The target is the gliding motility lipoprotein GldH from Chitinophagaceae.

Target sequence: MKLLQRSYSALLFSSFVFSSFVWLSSCSSLDAFEKNAEIPKHEWFYNYQPEVKFAITDTVSAYNVFVTLRHTDAYAYKNIWIYLSTRQPGDTAFQKERFELTLQDQEGKWIGTGMSDIFEVRYPLFNKIRFKKAGEYSIRLQQTMRDNPLLHIMNAGIRIEKVKS

Starting minibinder sequence: EELYFEFPESEESRARYRAMLERVAERLKAEGKTEQYEKLRALLRSGNATPNNVERVLGPEIVDYLMDDPDYNQPRN

Predicted complex (target, then binder):
């Protein structure tokens, strides 16, 4: 396997590692942001509300906003209810929005991608939106399922990327 | 906000959420919460009974009723 894929995988892996190095080196120049918070012990309590901060300078371009999750195959539910609490630049108050994310498809399979019973989800939340204010935004994530703590969620976060015109 | 994209939900998922709201409405009526019942029925008739609209119109206490519904935490297959 490893050596048989070496000519293809090593070239792709070397290109991938080289691209990953270039990607890491050029992350400061890319129009994408992603931050994932770890959920301690994979036990997500109501009062654990990780906060993600990001800066927007371009109020003209469109962006895609995603909720990111990592969960194990042991996650007990098809869905997850969350609050996103957003504070815009210059505001003192957060505005809370409630979302249901569906994590299983119609065939009963996890929508996340993964190996070894770990599934990574990049769940589209807002598509082609514009940020009306330049400056620092804050988003807090809170799980609002009936369970406290909610088990088998490993990470929760936000990804934001500029839409190419 | 040129385009708001909800996650791709099936007609099944939308129907399930509506059914949950119908059950919550009947519980509100049975408990004598007439004003909240009428507000929820109006949202359902309007076709605009999204989770955020429901909480905005009925207030945060509606979440307790939603959480008590058996389909709120959906067991996986």
């Amino acid at each position: 396997m490893k050596l048989l894929q070496r000519s293809y995988s090593a070239l792709l892996f070397s290109s991938f590692v080289f691209s990953s190095f270039v990607w890491l080196s050029s992350c400061s120049s890319l129009d994408a942001f992603e931050k994932n918070a770890e959920i301690p012990k994979h036990e997500w309590f109501y009062n654990y509300q990780p906060e993600v901060k990001f800066a927007i300078t371009d109020t003209v371009s469109a962006y895609n906003v995603f909720v990111t999750l990592r969960h194990t195959d042991a996650y007990a539910y098809k869905n997850i209810w969350i609050y996103l609490s957003t504070r815009q630049p210059g505001d003192t108050a957060f505005q809370k929005e409630r979302f249901e994310l569906t994590l299983q498809d119609q065939e009963g399979k996890w929508i996340g991608t993964g190996m070894s019973d770990i599934f990574e989800v990049r769940y589209p939340l807002f598509n082609k939106i514009r940020f009306k204010k330049a400056g620092e935004y804050s988003i807090r994530l809170q799980q609002t399922m009936r369970d406290n703590p909610l088990l088998h969620i490993m990470n929760a976060g936000i990804r934001i990327e500029k839409v190419k015109s | 906000e040129e385009l708001y994209f909800e996650f791709p939900e099936s007609e099944e998922s939308r129907a399930r959420y509506r059914a949950m709201l119908e059950r919550v409405a009947e519980r509100l009526k049975a408990e004598g919460k007439t004003e909240q019942y009428e507000k929820l029925r109006a949202l359902l008739r309007s076709g605009n009974a999204t989770p955020n609209n429901v909480e905005r119109v009925l207030g945060p206490e509606i979440v307790d009723y939603l959480m008590d519904d058996p389909d709120y935490n959906q067991p996986r297959n």

All structures and binding outcomes here come from computation, not measurement.

## Step 1: Both tails

What follows from E to Y at position 2, Y to V at position 4 and Y to T at position 72, all in the binder's tails?

The design is predicted to bind far worse. Y72 lies against target W81 and M145 and hydrogen-bonds to R98 and the T144 backbone. Threonine keeps the packing but loses those two bonds, and the pose shifts. Positions 2 and 4 only graze the target, so Y72 is the likeliest cause. The starting design remains the baseline.

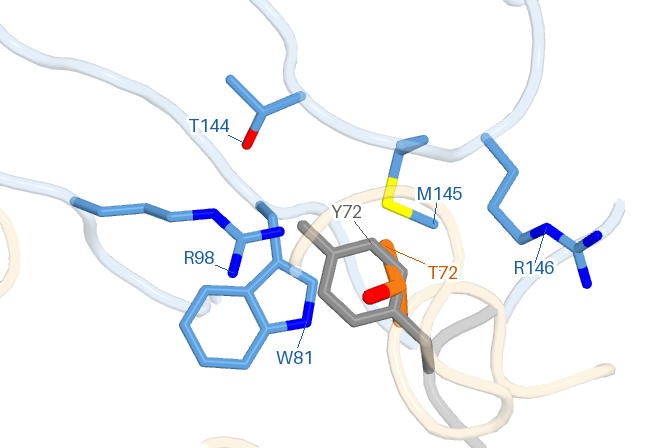
Y to T at position 72 near target W81, R98, T144 and M145, with the old side chain gray, the new one orange and target residues blue. In every panel, a dashed line is a polar contact in that particular model; the text follows the consensus of the predictions, so the two can differ.

## Step 2: Acids in the helices

How does the binder fare with L to Y at position 3 and, in helices 3 and 4, N to E at position 52 and M to E at position 67?

It is predicted to bind far more weakly, and the changes are dropped. In the baseline, N52 sits against target E97 and R98, while M67 rests on T144. A glutamate beside E97 might be repelled, but the variant's placement is too uncertain to assign a cause.

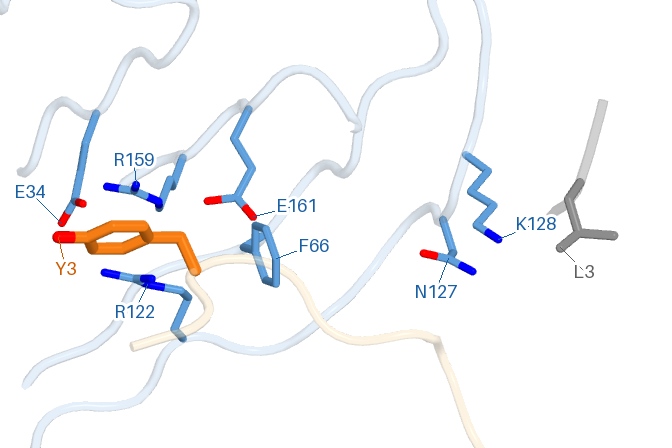
L to Y at position 3, overlaid on the baseline pose, with target residues including F66, R122, N127 and K128.

## Step 3: Hydrophobic swaps

What about L to I at position 3, Y to L at position 17 in helix 1, and N to W at the last position, 77?

Together they are predicted to be harmless, without improving on the baseline. L17 largely loses the tyrosine's contact with target W81, but binder M20 now packs there, perhaps compensating. Neither I3 nor W77 finds a lasting partner.

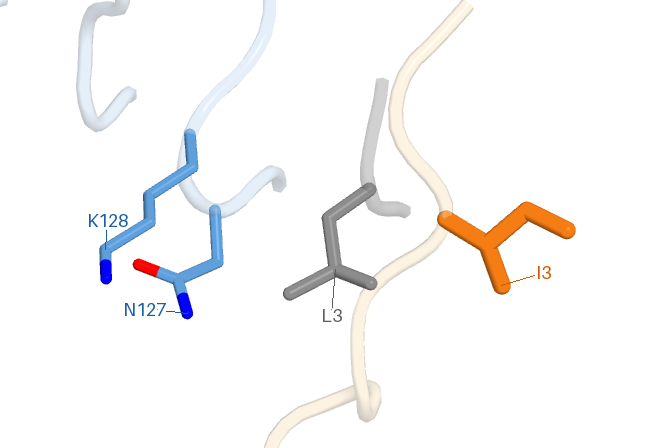
L to I at position 3, with target N127 and K128.

## Step 4: Leading into helix 1

What comes of E to Q at position 1, P to I at position 8 and S to Q at position 13?

This design is predicted to bind better and becomes the baseline. P8 and S13 have no stable contacts, whereas I8 nestles against target P124, L125, F126 and N127, and Q13 hydrogen-bonds to T102 and the E100 backbone. Q1 stays peripheral. A branched hydrocarbon plausibly suits that largely hydrophobic stretch, and glutamine reaches farther than serine, though their contributions cannot be separated.

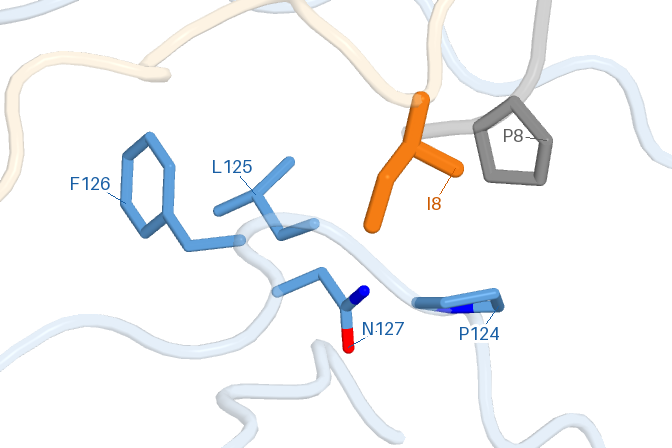
P to I at position 8 beside target P124, L125, F126 and N127, with the old binder overlaid on the new pose.

## Step 5: The tail and helix 3

What happens with Q to D at position 1, F to N at position 5 and E to L at position 55?

Predicted binding is about the same, so the baseline stands. E55 hydrogen-bonds to target Y83 and forms a salt bridge with R98; leucine instead packs against Y83, K96 and R98. N5 mostly lets go of target F126, but binder Y4 moves onto it. New packing may offset these losses.

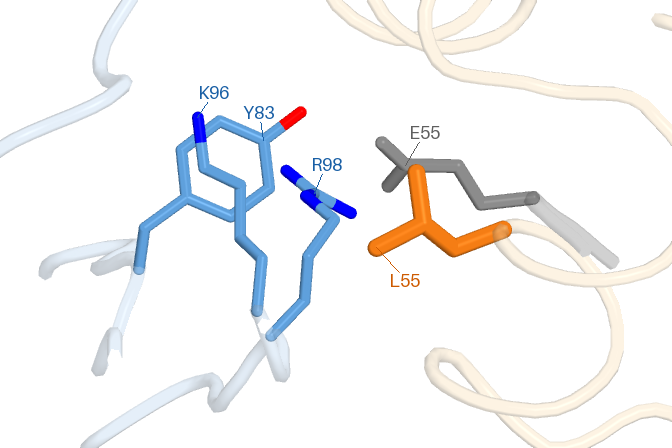
E to L at position 55, with target Y83, K96 and R98.

## Step 6: Outer positions

Does binding respond to E to L at position 2, Y to M at position 4 and P to K at position 70?

These changes are predicted to be harmless but bring no gain, and are not kept. Position 2 trades a salt bridge with target R130 for packing on T86, possibly an even exchange. Positions 4 and 70 contribute little contact before or after.

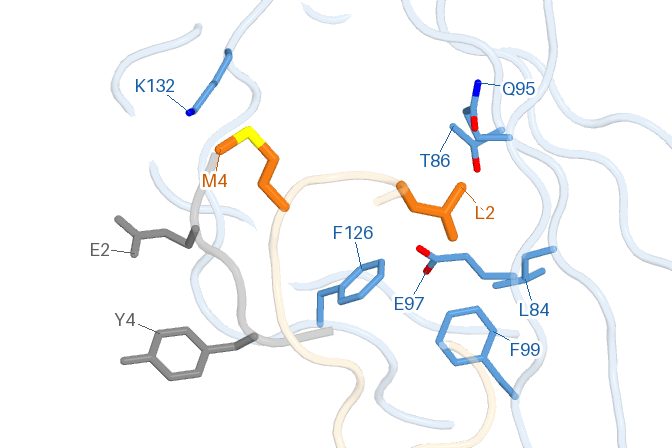
E to L at position 2 and Y to M at position 4 near target T86, Q95 and F126, with the old binder overlaid on the new pose.

## Step 7: An added hydroxyl

What does F to Y at position 7, in the N-terminal tail, do alone?

The binder is predicted to bind about as well as the baseline, which stays. F7 only brushes target F126, while tyrosine packs against F99, L125 and F126. Extra contact need not improve a prediction.

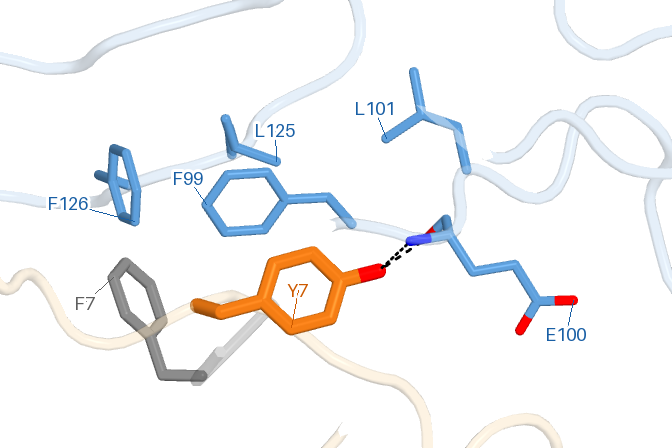
F to Y at position 7, with target F99, L125 and F126.

## Step 8: Within helix 1

What is the effect of L to G at position 21?

The change is predicted to be helpful and joins the baseline. Neither residue holds a contact with the target, so the effect is presumably indirect. Binder Q13 and Y17 gain hydrogen bonds to target E100, while Q74 loses its own. Glycine usually destabilizes helices, but removing bulk here may let helix 1 settle differently.

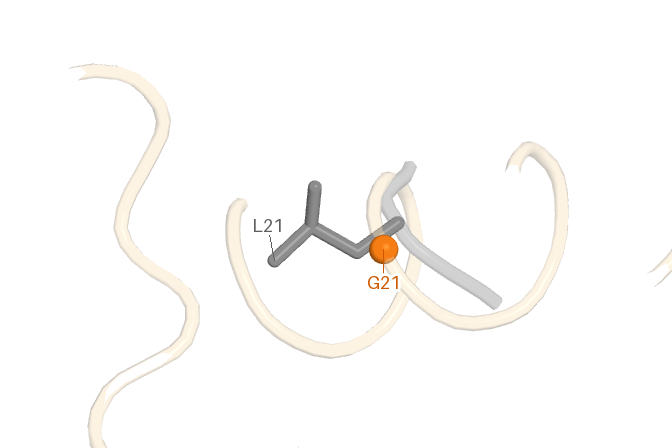
L to G at position 21, with no target residue near enough to draw.

## Step 9: Branched side chains

How do L to Q at position 3, F to V at position 7 and E to I at position 55 work out?

The variant is predicted to bind worse and is set aside. Q3 gives up leucine's packing on target T86, and V7 keeps F99 while exchanging L125 for F126. I55 loses the polar bonds to Y83 and R98 and, unlike the earlier leucine, packs only on R98. Uncompensated losses at positions 3 and 55 may be responsible.

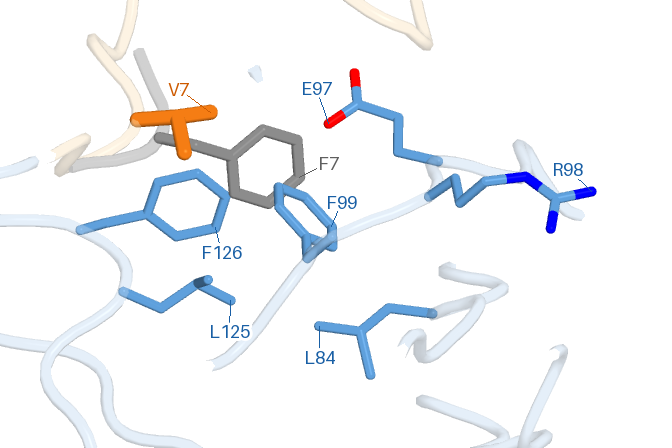
F to V at position 7, with target F99, L125 and F126.

## Step 10: A charge reversal

Does E to R at position 6, in the N-terminal tail, matter?

The reversal is predicted to be harmless, and the baseline is unchanged. Both side chains merely skim target L125, so charge seems unimportant here. Binder I8 loses its hold on P124 and L125 without an evident penalty.

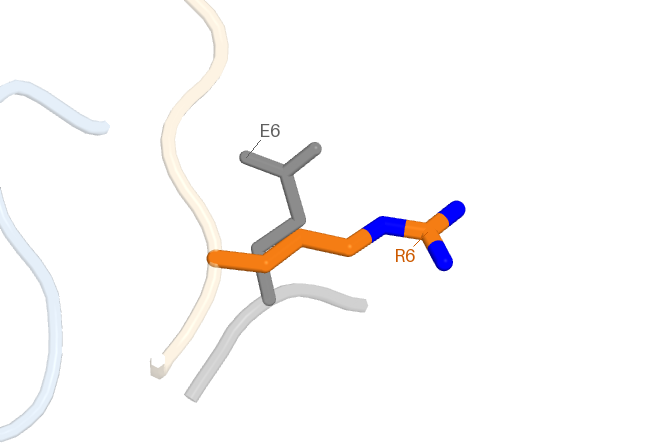
E to R at position 6, with no target residue within drawing range.

## Step 11: Substitutions in each tail

What results from E to Y at position 6, F to E at position 7 and Q to M at position 74?

No real difference in binding is predicted, so none is adopted. Y6 stays marginal, and E7 still touches target F99 but not L125. M74 preserves glutamine's packing and hydrogen bonds with target K78 and N79, probably because those bonds use the binder's backbone.

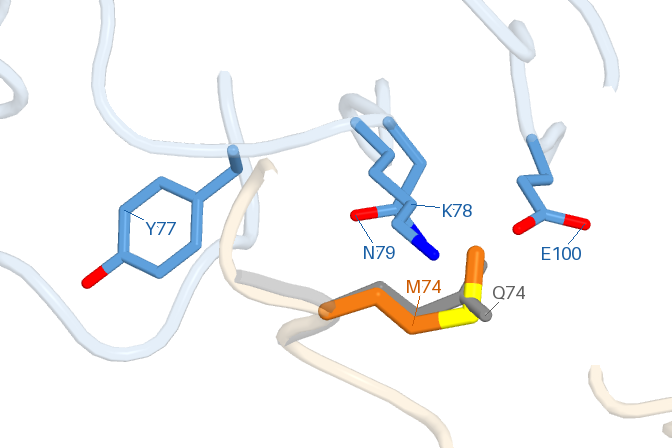
Q to M at position 74, with target Y77, K78, N79 and E100.

## Step 12: Smaller side chains

What happens with F to P at position 7, R to S at position 16 in helix 1, and S to A at position 46 in helix 2?

The design is predicted to bind more tightly and becomes the baseline. P7 packs on target F99 and F126, where phenylalanine meets F99 and L125. S16 gives up a salt bridge with target E100, binder Q74 regains its bond to E100, and position 46 stays out of contact. Proline may stiffen the tail usefully, but no change is tested alone.

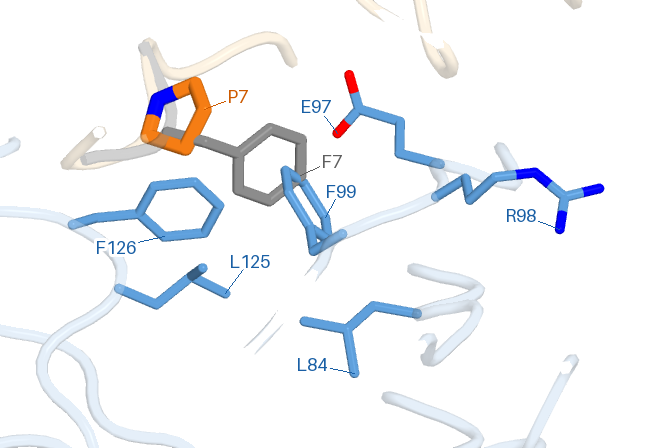
F to P at position 7, with target F99, L125 and F126.

## Step 13: Three ring-bearing positions

How does the binder take F to V at position 5, P to L at position 51 in helix 3, and Y to F at position 72?

The combination is predicted to be very harmful and is discarded. Lacking the hydroxyl, F72 still packs on target W81 and M145 but loses the hydrogen bonds to R98 and T144, echoing step 1. V5 also abandons most of F5's contact with target F126, I129, R130 and F131, while L51 keeps W81. Both losses probably contribute.

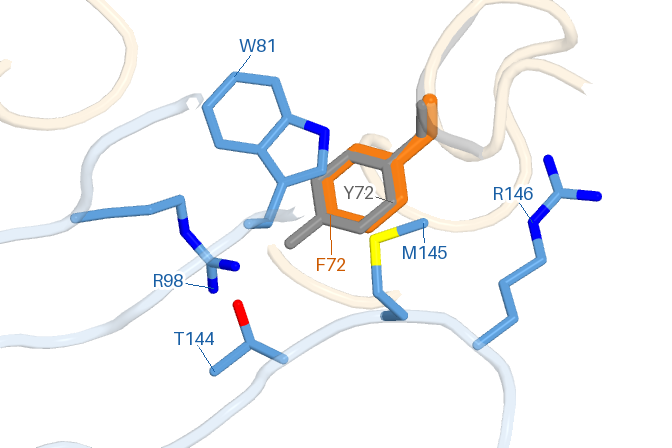
Y to F at position 72, with target W81, R98, T144 and M145.

## Step 14: Near the C-terminus

What does R to A at position 76 do?

It is predicted to be harmless, though no better than the baseline, which stays. Arginine's salt bridge with target D73 and its bonds to the D73 and Y75 backbone disappear. Alanine retains the backbone pairing with target A76 and packing on Y77 and W110, which apparently suffice.

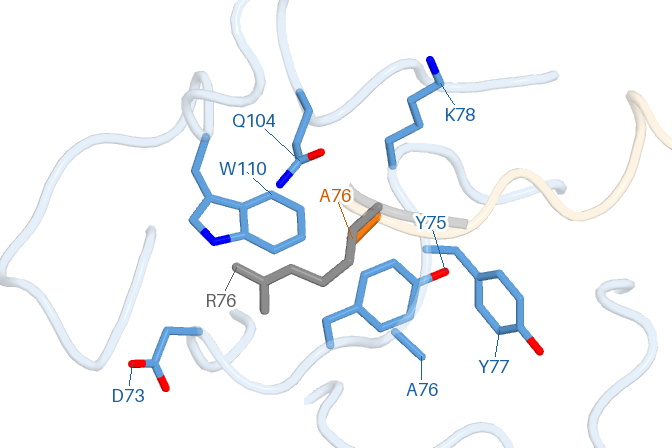
R to A at position 76, with target D73, Y75, A76, Y77 and W110.

## Step 15: Polar substitutions

What follows from F to Y at position 5, E to D at position 6 and P to Q at position 75?

Binding is predicted to be far worse, so the baseline holds. Y5 gains a hydrogen bond to the target's R130 backbone but loses packing on R130 and F131, and binder Q1 and L3 lose contact with target Q88. D6 remains marginal, while Q75 adds packing on target Y77. The hydroxyl may displace the N-terminal tail, although the contacts hardly explain so large a drop.

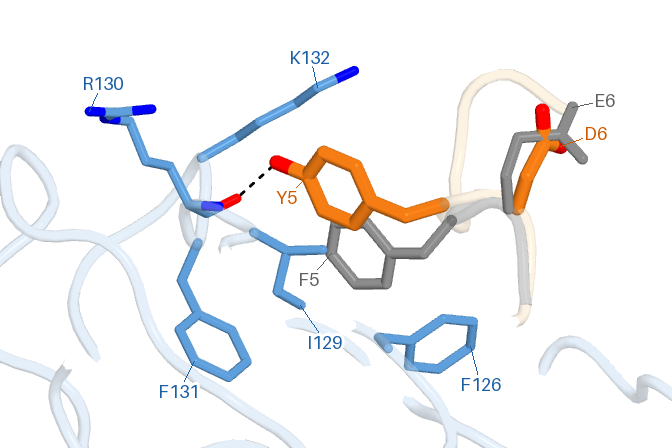
F to Y at position 5 and E to D at position 6, with target F126, I129, R130 and F131.

## Step 16: Helix 4 and beyond

What about M to F at position 67, P to V at position 75 and N to D at position 77?

The design is predicted to bind much like the baseline and is not kept. F67 spreads across target T144, M145 and R146, where methionine meets only R146, and V75 rests on target Y77. D77 loses asparagine's contacts with target Q104 and G108, so gains and losses may cancel.

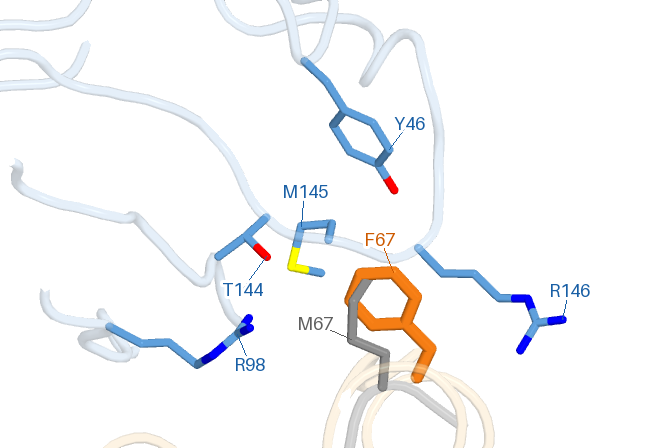
M to F at position 67, with target T144, M145 and R146.

## Step 17: Introducing charges

What comes of P to N at position 7, Q to D at position 13 and Q to R at position 74?

The binder is predicted to bind more weakly, and the changes are dropped. D13 replaces a hydrogen bond to target E100's backbone with a negative charge near that acid, probably causing repulsion. N7 loses most of proline's packing, and R74 keeps the backbone bonds but not the bond to E100. Any of these could contribute.

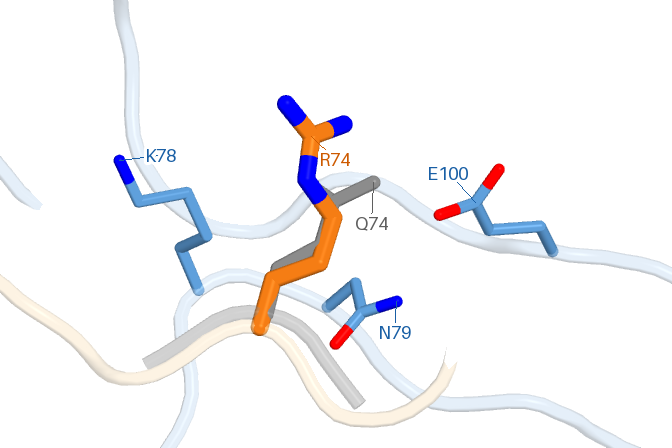
Q to R at position 74, with target K78, N79 and E100.

## Step 18: The N-terminal tail

How do E to Q at position 2, L to F at position 3 and E to H at position 6 fare?

They are predicted to be harmless, leaving the baseline in place. F3 keeps leucine's packing on target T86 and Q88 and adds Y137, but loses the backbone bond to Q95. Q2 also slips off target Q95, and H6 stays peripheral.

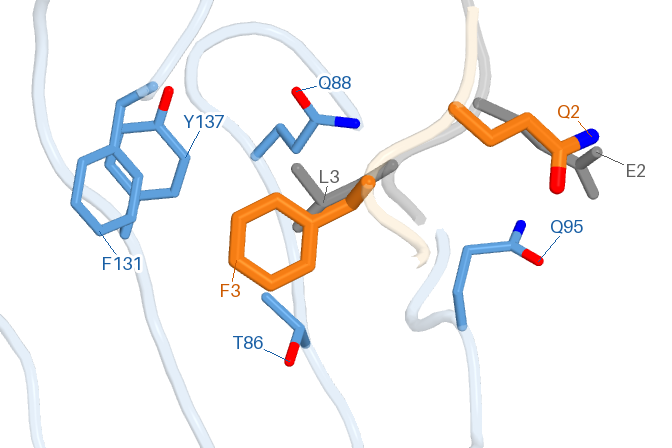
L to F at position 3 and E to Q at position 2, with target T86, Q88, Q95 and Y137.

## What GldH wants from a binder

The best design, from step 12, carries the changes of steps 4, 8 and 12. It is predicted to bind far better than the start, with a confidently modelled interface.

Final sequence: QELYFEPIESEEQRASYRAMGERVAERLKAEGKTEQYEKLRALLRAGNATPNNVERVLGPEIVDYLMDDPDYNQPRN

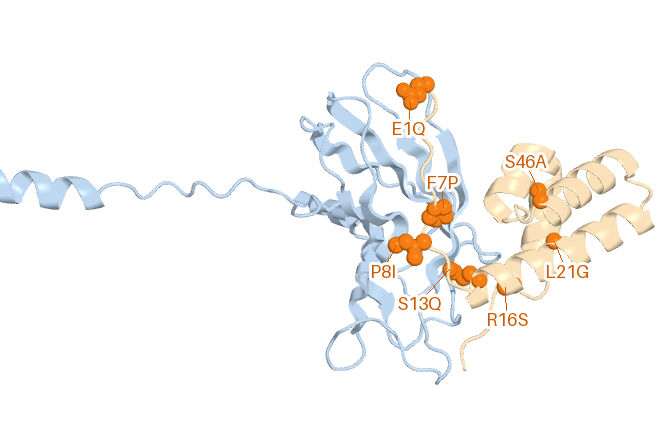
The final complex, with the target pale blue, the binder pale orange and side chains that differ from the start as orange spheres.

The predictions favor a binder that grips with both tails. Tyrosine at position 72 offers a ring for target W81 and M145 and a hydroxyl for R98 and T144. Binder N73 bonds to target Y77, R146 and D147, though it is never varied. Positions 74 and 76 seem to work largely through their backbones, tolerating methionine and alanine respectively.

At the other end, the predictions favor nonpolar F5, P7 and I8 around target F99 and F126, with a hydrophobic residue at position 3 against T86. Between the tails, they favor neutral hydrogen-bonding Q13 and Y17 beside target E100, glycine at position 21, and N52 and E55 near target R98, although leucine is tolerated at 55.

Avoid losing the hydroxyl at position 72, replacing F5 once it is well seated, or placing acids at positions 13 and 52, near target E100 and E97. These cautions are inferences, since each comes from changes made in combination.